# Reshaping a minibinder against a DinB family protein

The binder covers a largely helical surface of its target, a DinB family protein from Actinomycetota, where a patch of nonpolar side chains is bordered by arginines. All structures and binding outcomes here come from computation, and none has been measured.

Target sequence: MRRLGPRYAAPLTRLLPGEDGEVLRRRPDEHTWSALEYACHVRDVFDTYGARVARILAEDEPVLDSMDRDERPVRDRYNEQDPAVVAGQVADRAAALAAAFESLAPEAWERTAIHPYPEPAPRSLAWMARHVVHEGNHHLLDIGRVLRAARGR

Starting binder, 74 residues: SEEEEESEEELERRIEEYAEAVLFFVELEVAAEENGNGEVTEEQVREFLSDFEEEELDLLEAILQRTLELYAAQ

Predicted structure:
């Protein structure tokens, strides 16, 4: 996951020749996030999982809250944020989360929490590390897809 | 589950969409390299995909092949 910072930064900071930054904020349709919104989402996923790691180390099988995925883009005004600042935040949160996982004692990987999705169920820190890598890599592809649509491709 | 089977056409469309996204990012990475004018190779595409989930290896291989086909067609 340490390669995600540069990979997210490139599309957010390297516009095509003559291109306006508005393309990063363009939703392909009313039901699909913009590239900038996907980047903000991933930043917040990494931040949320950083807090979850700390909580799971401090508590025995805590019950985790939902992330409010669909509320955050409106509540936090994702499409109004600065793409360069967001790119830096993705990199910083990814590096912090990677360091948190890398510092775990071997026995800590089996610690669990009641994870809210798809339904409340026990999940280990090992599962969460794989899940977060999955989210980061696949939402990167979502950014590519929605930017292509926004550019008329 | 009864609704989980993806049609062959839907699978092909998903592979196409992902391959286009992968090519986009690999070209950005190649352009950012020291010389900035290298070609997209199978090794570079495979390295990009190496961080993706191993449990979908057949899908990743299909995406890899389609990415190289799209590049060759440019």
């Amino acid at each position: 996951m340490r390669r995600l910072g540069p990979r997210y930064a490139a599309p957010l900071t390297r516009l095509l020749p003559g291109e306006d930054g508005e393309v990063l904020r363009r939703r392909p349709d009313e039901h699909t996030w913009s590239a900038l919104e996907y980047a903000c989402h991933v930043r917040d996923v990494f931040d949320t999982y950083g807090a979850r790691v700390a909580r799971i180390l401090a508590e025995d099988e805590p019950v985790l809250d939902s992330m409010d995925r669909d509320e955050r883009p409106v509540r936090d005004r994702y499409n109004e944020q600065d793409p360069a600042v967001v790119a830096g935040q993705v990199a910083d949160r990814a590096a912090a989360l990677a360091a948190a996982f890398e510092s775990l004692a071997p026995e800590a990987w089996e610690r669990t929490a009641i994870h809210p999705y798809p339904e409340p169920a026990p999940r280990s820190l090992a599962w969460m590390a794989r899940h977060v890598v999955h989210e980061g890599n696949h939402h990167l592809l979502d950014i590519g897809r929605v930017l292509r649509a926004a550019r008329g491709r | 589950s009864e609704e989980e089977e993806e049609s062959e056409e839907e699978l092909e469309r998903r592979i196409e969409e992902y391959a286009e996204a992968v090519l986009f990012f690999v070209e950005l990475e190649v352009a950012a390299e020291e010389n900035g004018n290298g070609e997209v190779t199978e090794e570079q595409v495979r390295e990009f995909l190496s961080d993706f989930e191993e449990e979908e290896l057949d899908l990743l291989e299909a995406i890899l092949q389609r990415t190289l086909e799209l590049y060759a067609a440019q």

At the outset, the binder's first helix lays A21, V22, F24 and F25 across target P11, L140, L141, I143, G144 and L147. Binder F48, in the second helix, and F52, in the following loop, also cover target L141. Around the edge, binder glutamates and an aspartate pair with target R3, R7 and R148.

Each mutant carries one or more substitutions in the binder and is compared with the working design, the best one so far.

## 1. V30L

V30L is predicted to be neutral. Neither valine nor leucine at this first-helix position touches the target steadily, so the extra carbon has little to act on. Binder L28 picks up contact with target A10, but the working design stays as it is.

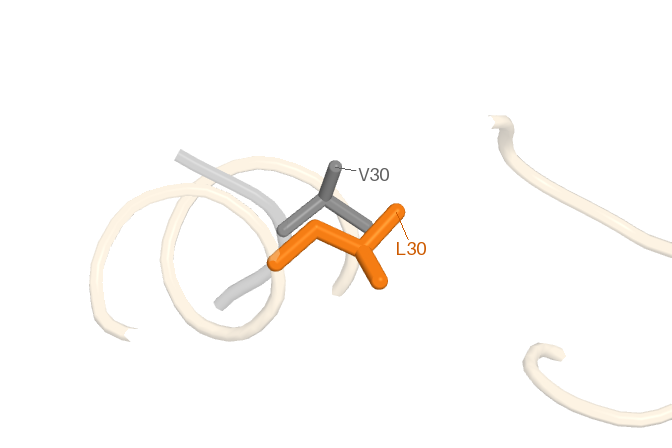
V30L, with no target residue near enough to draw; close-ups show the old side chain in gray, the new one in orange and any target residues in blue. Here and below, any dashes link polar atoms that lie close in one sampled model; the discussion ignores those that don't recur across predictions.

## 2. F48Y, E53M, E56Y

Together, F48Y, E53M and E56Y give a poorer predicted binder. F48 had rested on target R7, L140 and L141, and loop residue E53 had hydrogen-bonded to target H134; E56 had no steady partner. The mutant cannot be placed with confidence. Burying a hydroxyl or losing the hydrogen bond could be costly, but these effects cannot be separated.

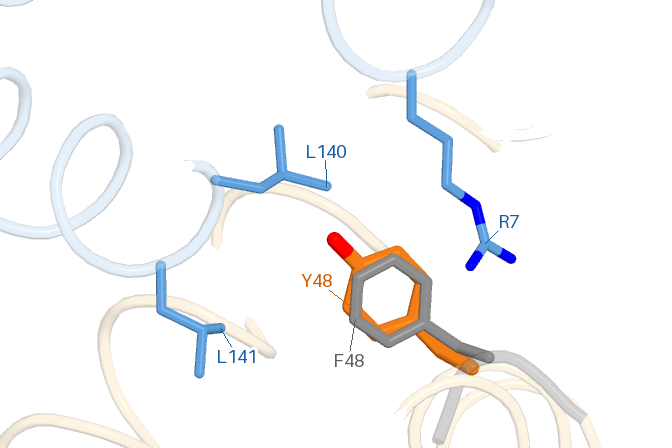
F48Y beside target R7, L140 and L141.

## 3. R13K, D51M, E54D

The combination of R13K, D51M and E54D is predicted to be deleterious. Positions 13 and 54 make no steady target contact before or after. In the second helix, D51 gives up salt bridges to target R3 and R7 and a backbone hydrogen bond with target N137, while methionine lies against target L4, R7 and L140. Nonpolar contact may be a poor trade for charge pairing here, even though binder E47 now pairs with target R7.

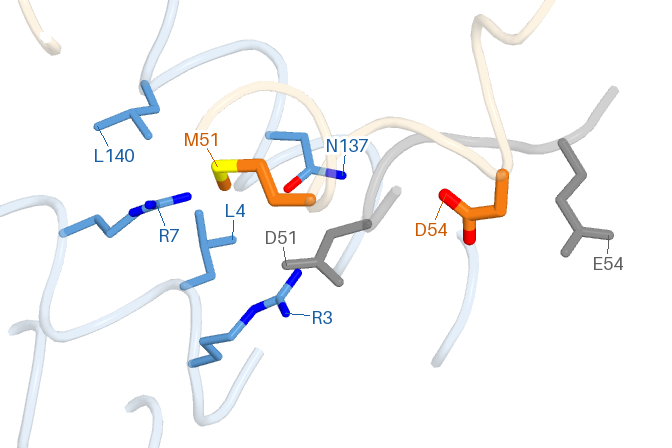
D51M and E54D, shown with target R3, L4, R7, N137 and L140.

## 4. A21G, F24W, L28Y

With A21G, F24W and L28Y, the mutant is a far better predicted binder and becomes the working design. All three lie in the first helix. W24 keeps the phenylalanine's contacts with target P11, G144 and L147 and extends to R148. Where L28 only grazed the target, Y28 settles against target A10 and L16 and hydrogen-bonds to the backbone of R14.

G21 loses most of the alanine's contact with target L141 and G144. Removing that methyl group may let the larger rings seat more closely, although the gain belongs to the three substitutions jointly.

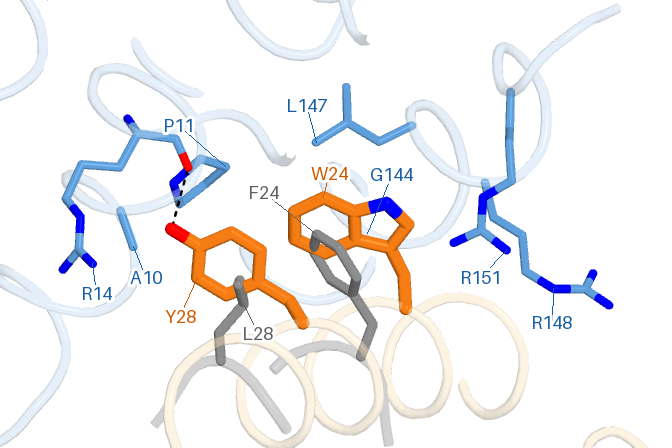
F24W and L28Y among target A10, P11, R14, G144, L147, R148 and R151.

## 5. E20L, L23F, F48L

E20L, L23F and F48L are predicted to be strongly deleterious as a set. E20 had lain along target R145 and R148, forming a salt bridge with the latter, which L23 only brushed. Leucine cannot supply that charge, and at position 48 it offers no flat ring to target R7 and L141. These are plausible costs, but no reliable pose emerges to confirm them.

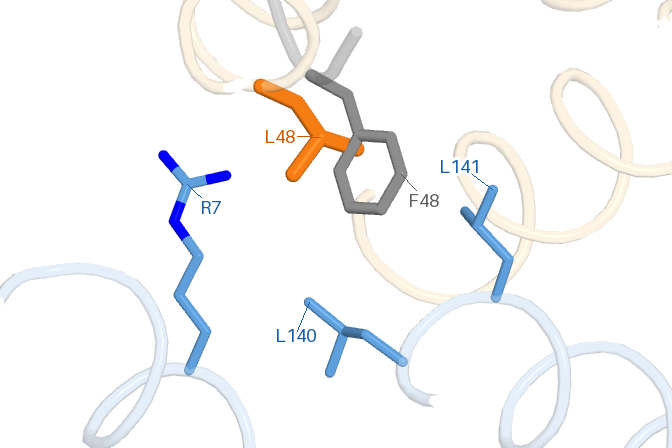
F48L near target R7, L140 and L141.

## 6. E20D, F48W

Pairing E20D with F48W yields a much poorer predicted binder. Yet D20 retains the salt bridge to target R148, and W48 still meets target R7 and L141. A hydrogen bond from binder Y18 to target H138 disappears, but the contacts do not explain so large a decline. Keeping the same partners does not guarantee an equally good fit.

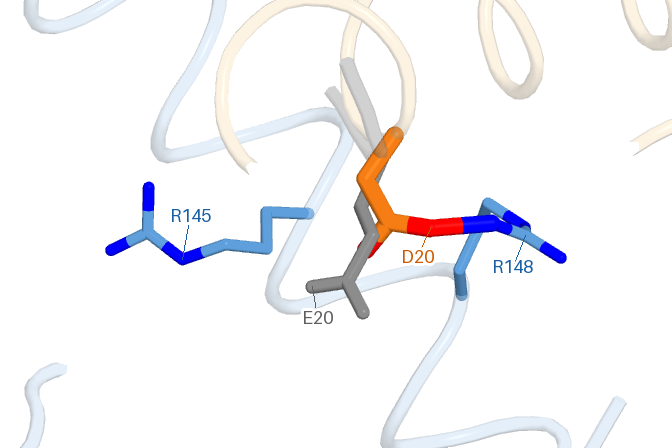
E20D with target R145 and R148.

## 7. G21A, Y28L, Q65K

The mutant carrying G21A, Y28L and Q65K is a far poorer predicted binder. A21 regains contact with target L141, but L28 loses the tyrosine's hold on target L16 and the R14 backbone, and only skims A10. Position 65, in the third helix, stays clear of the target. W24 remains but slips off target R148, which suggests that its fit depends on the residues at 21, 28 or both.

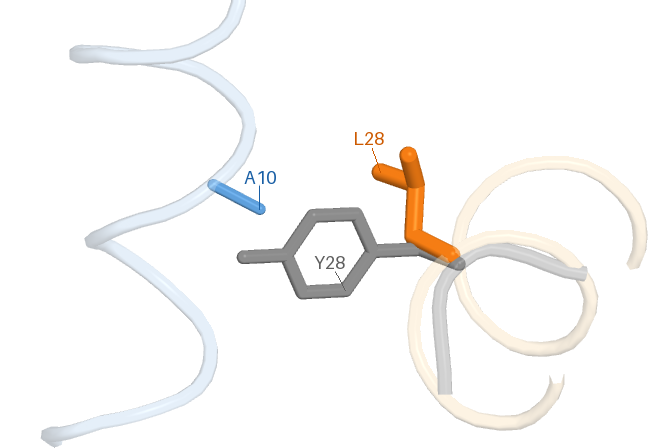
Y28L by target A10, with the previous binder superimposed on the new pose.

## 8. E27R

On its own, E27R is predicted to be strongly deleterious. This first-helix glutamate had formed a salt bridge with target R151, and the mutant has no dependable binding pose. The likely reason is that charge reversal replaces an attraction with repulsion along an arginine-rich edge.

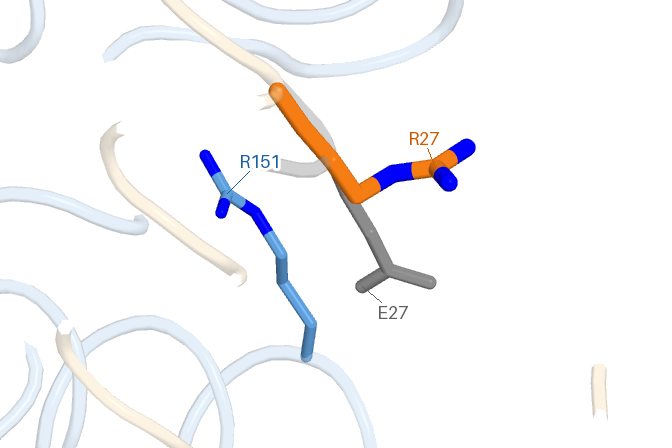
E27R next to target R151.

## 9. E29D, D58E

E29D with D58E is predicted to be beneficial, and both enter the working design. E29 had hardly reached target R7, whereas D29 forms a salt bridge with it and binder D51 relinquishes its own. The shorter side chain may position the carboxylate better. Residue 58, in the third helix, has no steady contact in either form, so D29 is the likelier contributor, though it is not tested alone.

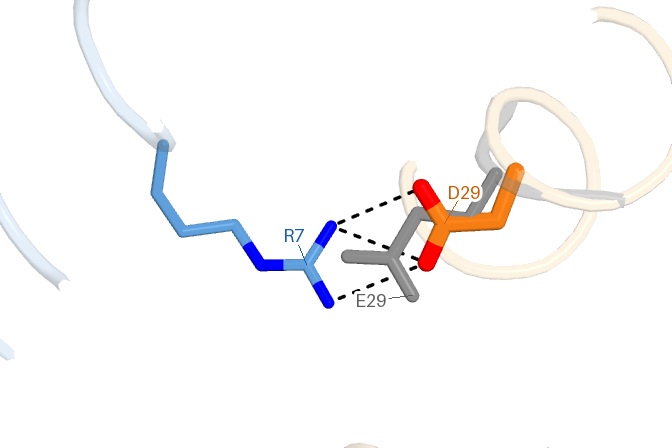
E29D and target R7.

## 10. Y28E

A much poorer predicted binder results from Y28E. Glutamate makes a salt bridge with target R14 but abandons the tyrosine's packing on A10 and L16 and its backbone hydrogen bond. Other charge pairs rearrange, with binder E20, E27 and D29 losing their bridges to target R148, R151 and R7, respectively. A nearby arginine apparently does not make an acid a good replacement for a well-seated ring.

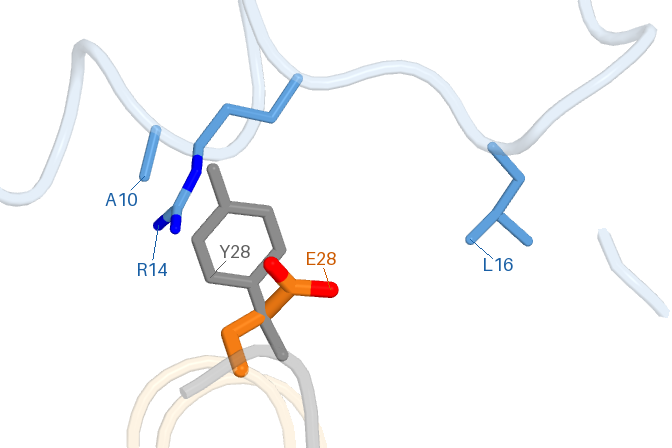
Y28E with target A10, R14 and L16.

## 11. E20D, D29W, F48L

Combining E20D, D29W and F48L is predicted to be highly deleterious. The substitutions shorten the acid paired with target R148, remove the one paired with target R7, and take away the ring covering target R7 and L141. The mutant's placement is too uncertain to reveal new contacts, and no single substitution can be blamed.

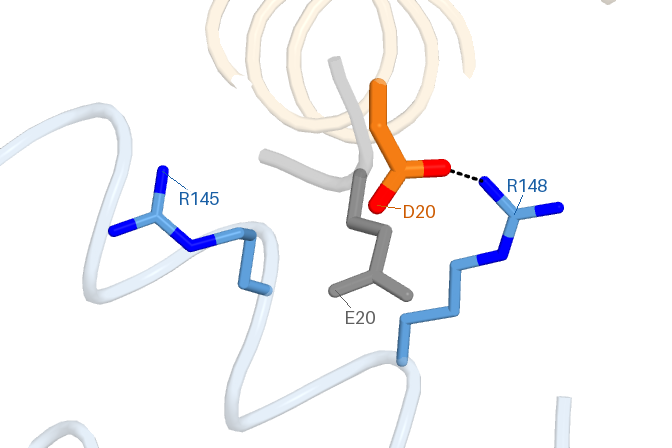
E20D alongside target R145 and R148.

## 12. V22T

The predicted effect of V22T is neutral, and valine is retained. V22 sits against target L141, while the similarly shaped but more polar threonine only just reaches it. This first-helix contact therefore seems to contribute little.

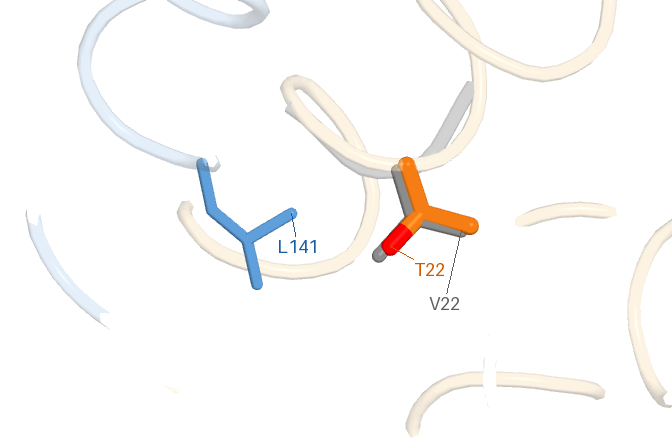
V22T beside target L141.

## 13. A32I, E53K, E58A

A32I, E53K and E58A together are predicted to be neutral and are not kept. In the first helix, I32 rests on target R14 and L16, where alanine had only grazed L16. K53 loses a faint contact with target V133, and position 58 remains out of contact. The added packing may be worth little, or the other substitutions may offset it.

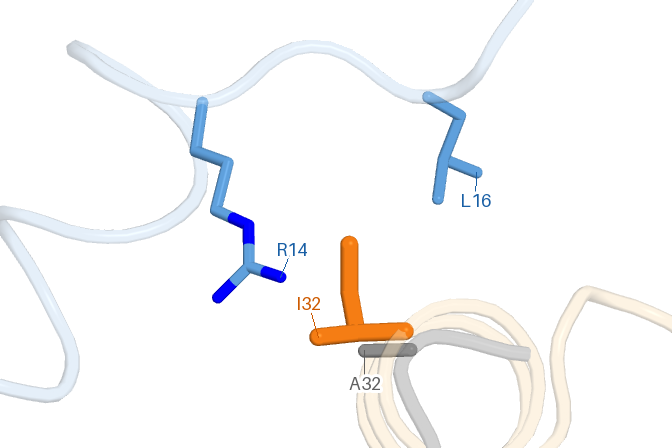
A32I with target R14 and L16.

## 14. F25H, D51W

F25H plus D51W makes a poorer predicted binder. H25 hydrogen-bonds to the backbone of target L140 and still packs there, but loses the phenylalanine's contacts with P11 and G144. W51 lies on target R3 and R7 without the aspartate's salt bridge to R3. Reduced nonpolar coverage and lost charge pairing could each contribute.

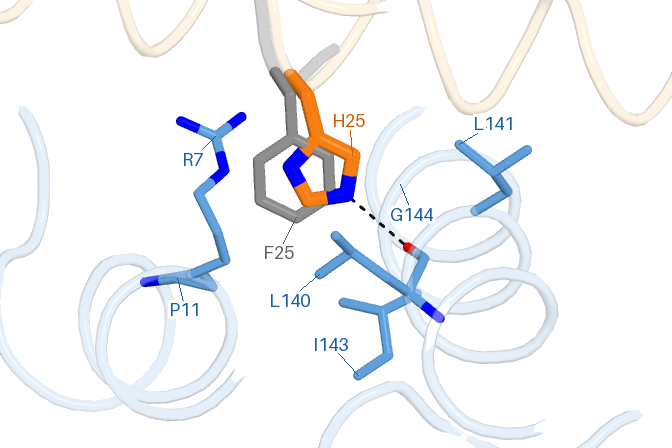
F25H amid target R7, P11, L140, L141, I143 and G144.

## 15. A32M

A32M is predicted to be beneficial and joins the working design. Methionine extends onto target R14 and L16, largely beyond alanine's reach. Binder Y28 also gains contact with target P11 and a hydrogen bond to the A10 backbone. Isoleucine reached the same partners as methionine, so a flexible, unbranched chain may fit better, though the isoleucine mutant's other substitutions cloud the comparison.

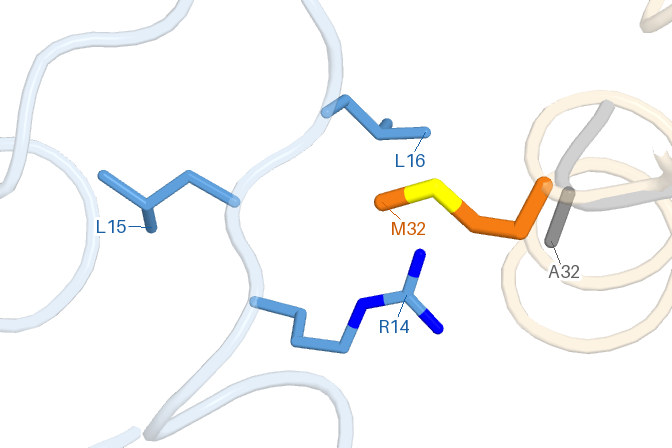
A32M against target R14, L15 and L16.

## 16. E2P, E3F, V30L

Introducing E2P, E3F and V30L is neutral for predicted binding, so the working design is unchanged. Neither the two positions in the N-terminal loop nor position 30 engages the target steadily, before or after. Binder E54 and E55 lose contacts with target V133 and N137, respectively, at no evident cost.

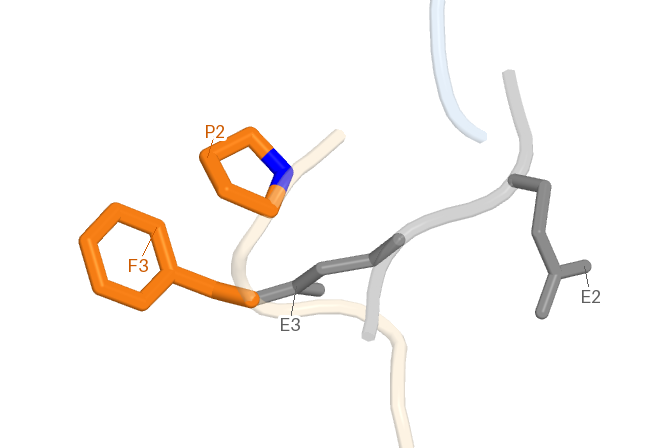
E2P and E3F, with the previous binder overlaid on the new pose and no target residue close enough to draw.

## 17. F25Y, F52H

The F25Y and F52H pair is predicted to be deleterious. Y25 hydrogen-bonds to the backbone of target L140 and keeps touching L140 and G144, but leaves P11. In the loop, H52 retains target L141 and loses N137. As with histidine at 25, a new hydrogen bond accompanies lost packing, hinting that this site prefers a nonpolar ring. Neither replacement at 25 is tested alone, however.

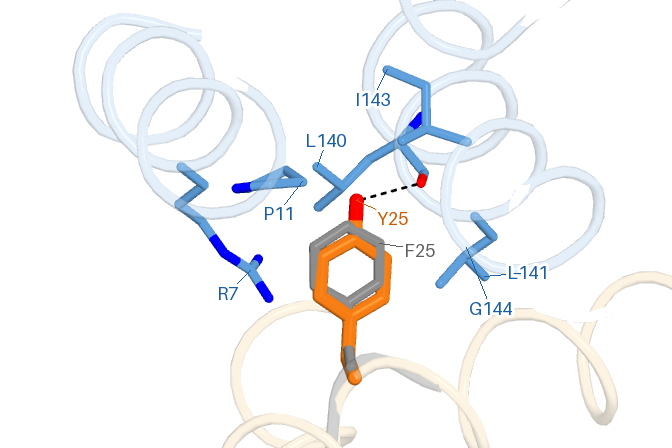
F25Y surrounded by target R7, P11, L140, L141, I143 and G144.

## What the predictions favor

The best design overall is mutant 15, which carries A21G, F24W, L28Y, E29D, A32M and D58E. It is a far better predicted binder than the starting design, and its interface is modelled with confidence.

Final binder: SEEEEESEEELERRIEEYAEGVLWFVEYDVAMEENGNGEVTEEQVREFLSDFEEEELELLEAILQRTLELYAAQ

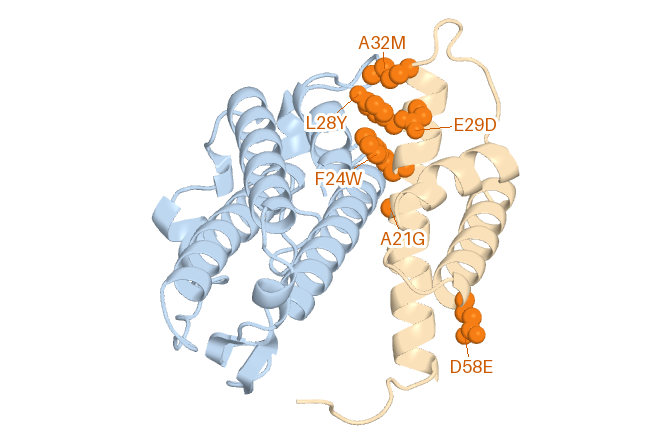
The final complex, with the target in pale blue, the binder in pale orange and side chains that differ from the start as orange spheres.

The predictions favor an aromatic face on the binder's first helix. W24 and F25 cover the patch around target P11, L140, G144 and L147, with a small G21 alongside. Y28 combines packing with hydrogen bonds to the target backbone, and the flexible M32 extends coverage over target R14 and L16. Phenylalanines at 48 and 52 close over target L141 and are best retained, although their replacements are only tested alongside other substitutions.

At the rim, the predictions favor acids facing the target's arginines: binder E20 for R148, E27 for R151 and D29 for R7, with D51 kept near R3. Single substitutions give the clearest warnings, against a positive charge at 27 and against exchanging the ring at 28 for an acid. Combined substitutions also caution against polar rings at 25 and nonpolar replacements for the rim acids. Changes at positions away from the target, such as 2, 3 and 30, offer no predicted gain.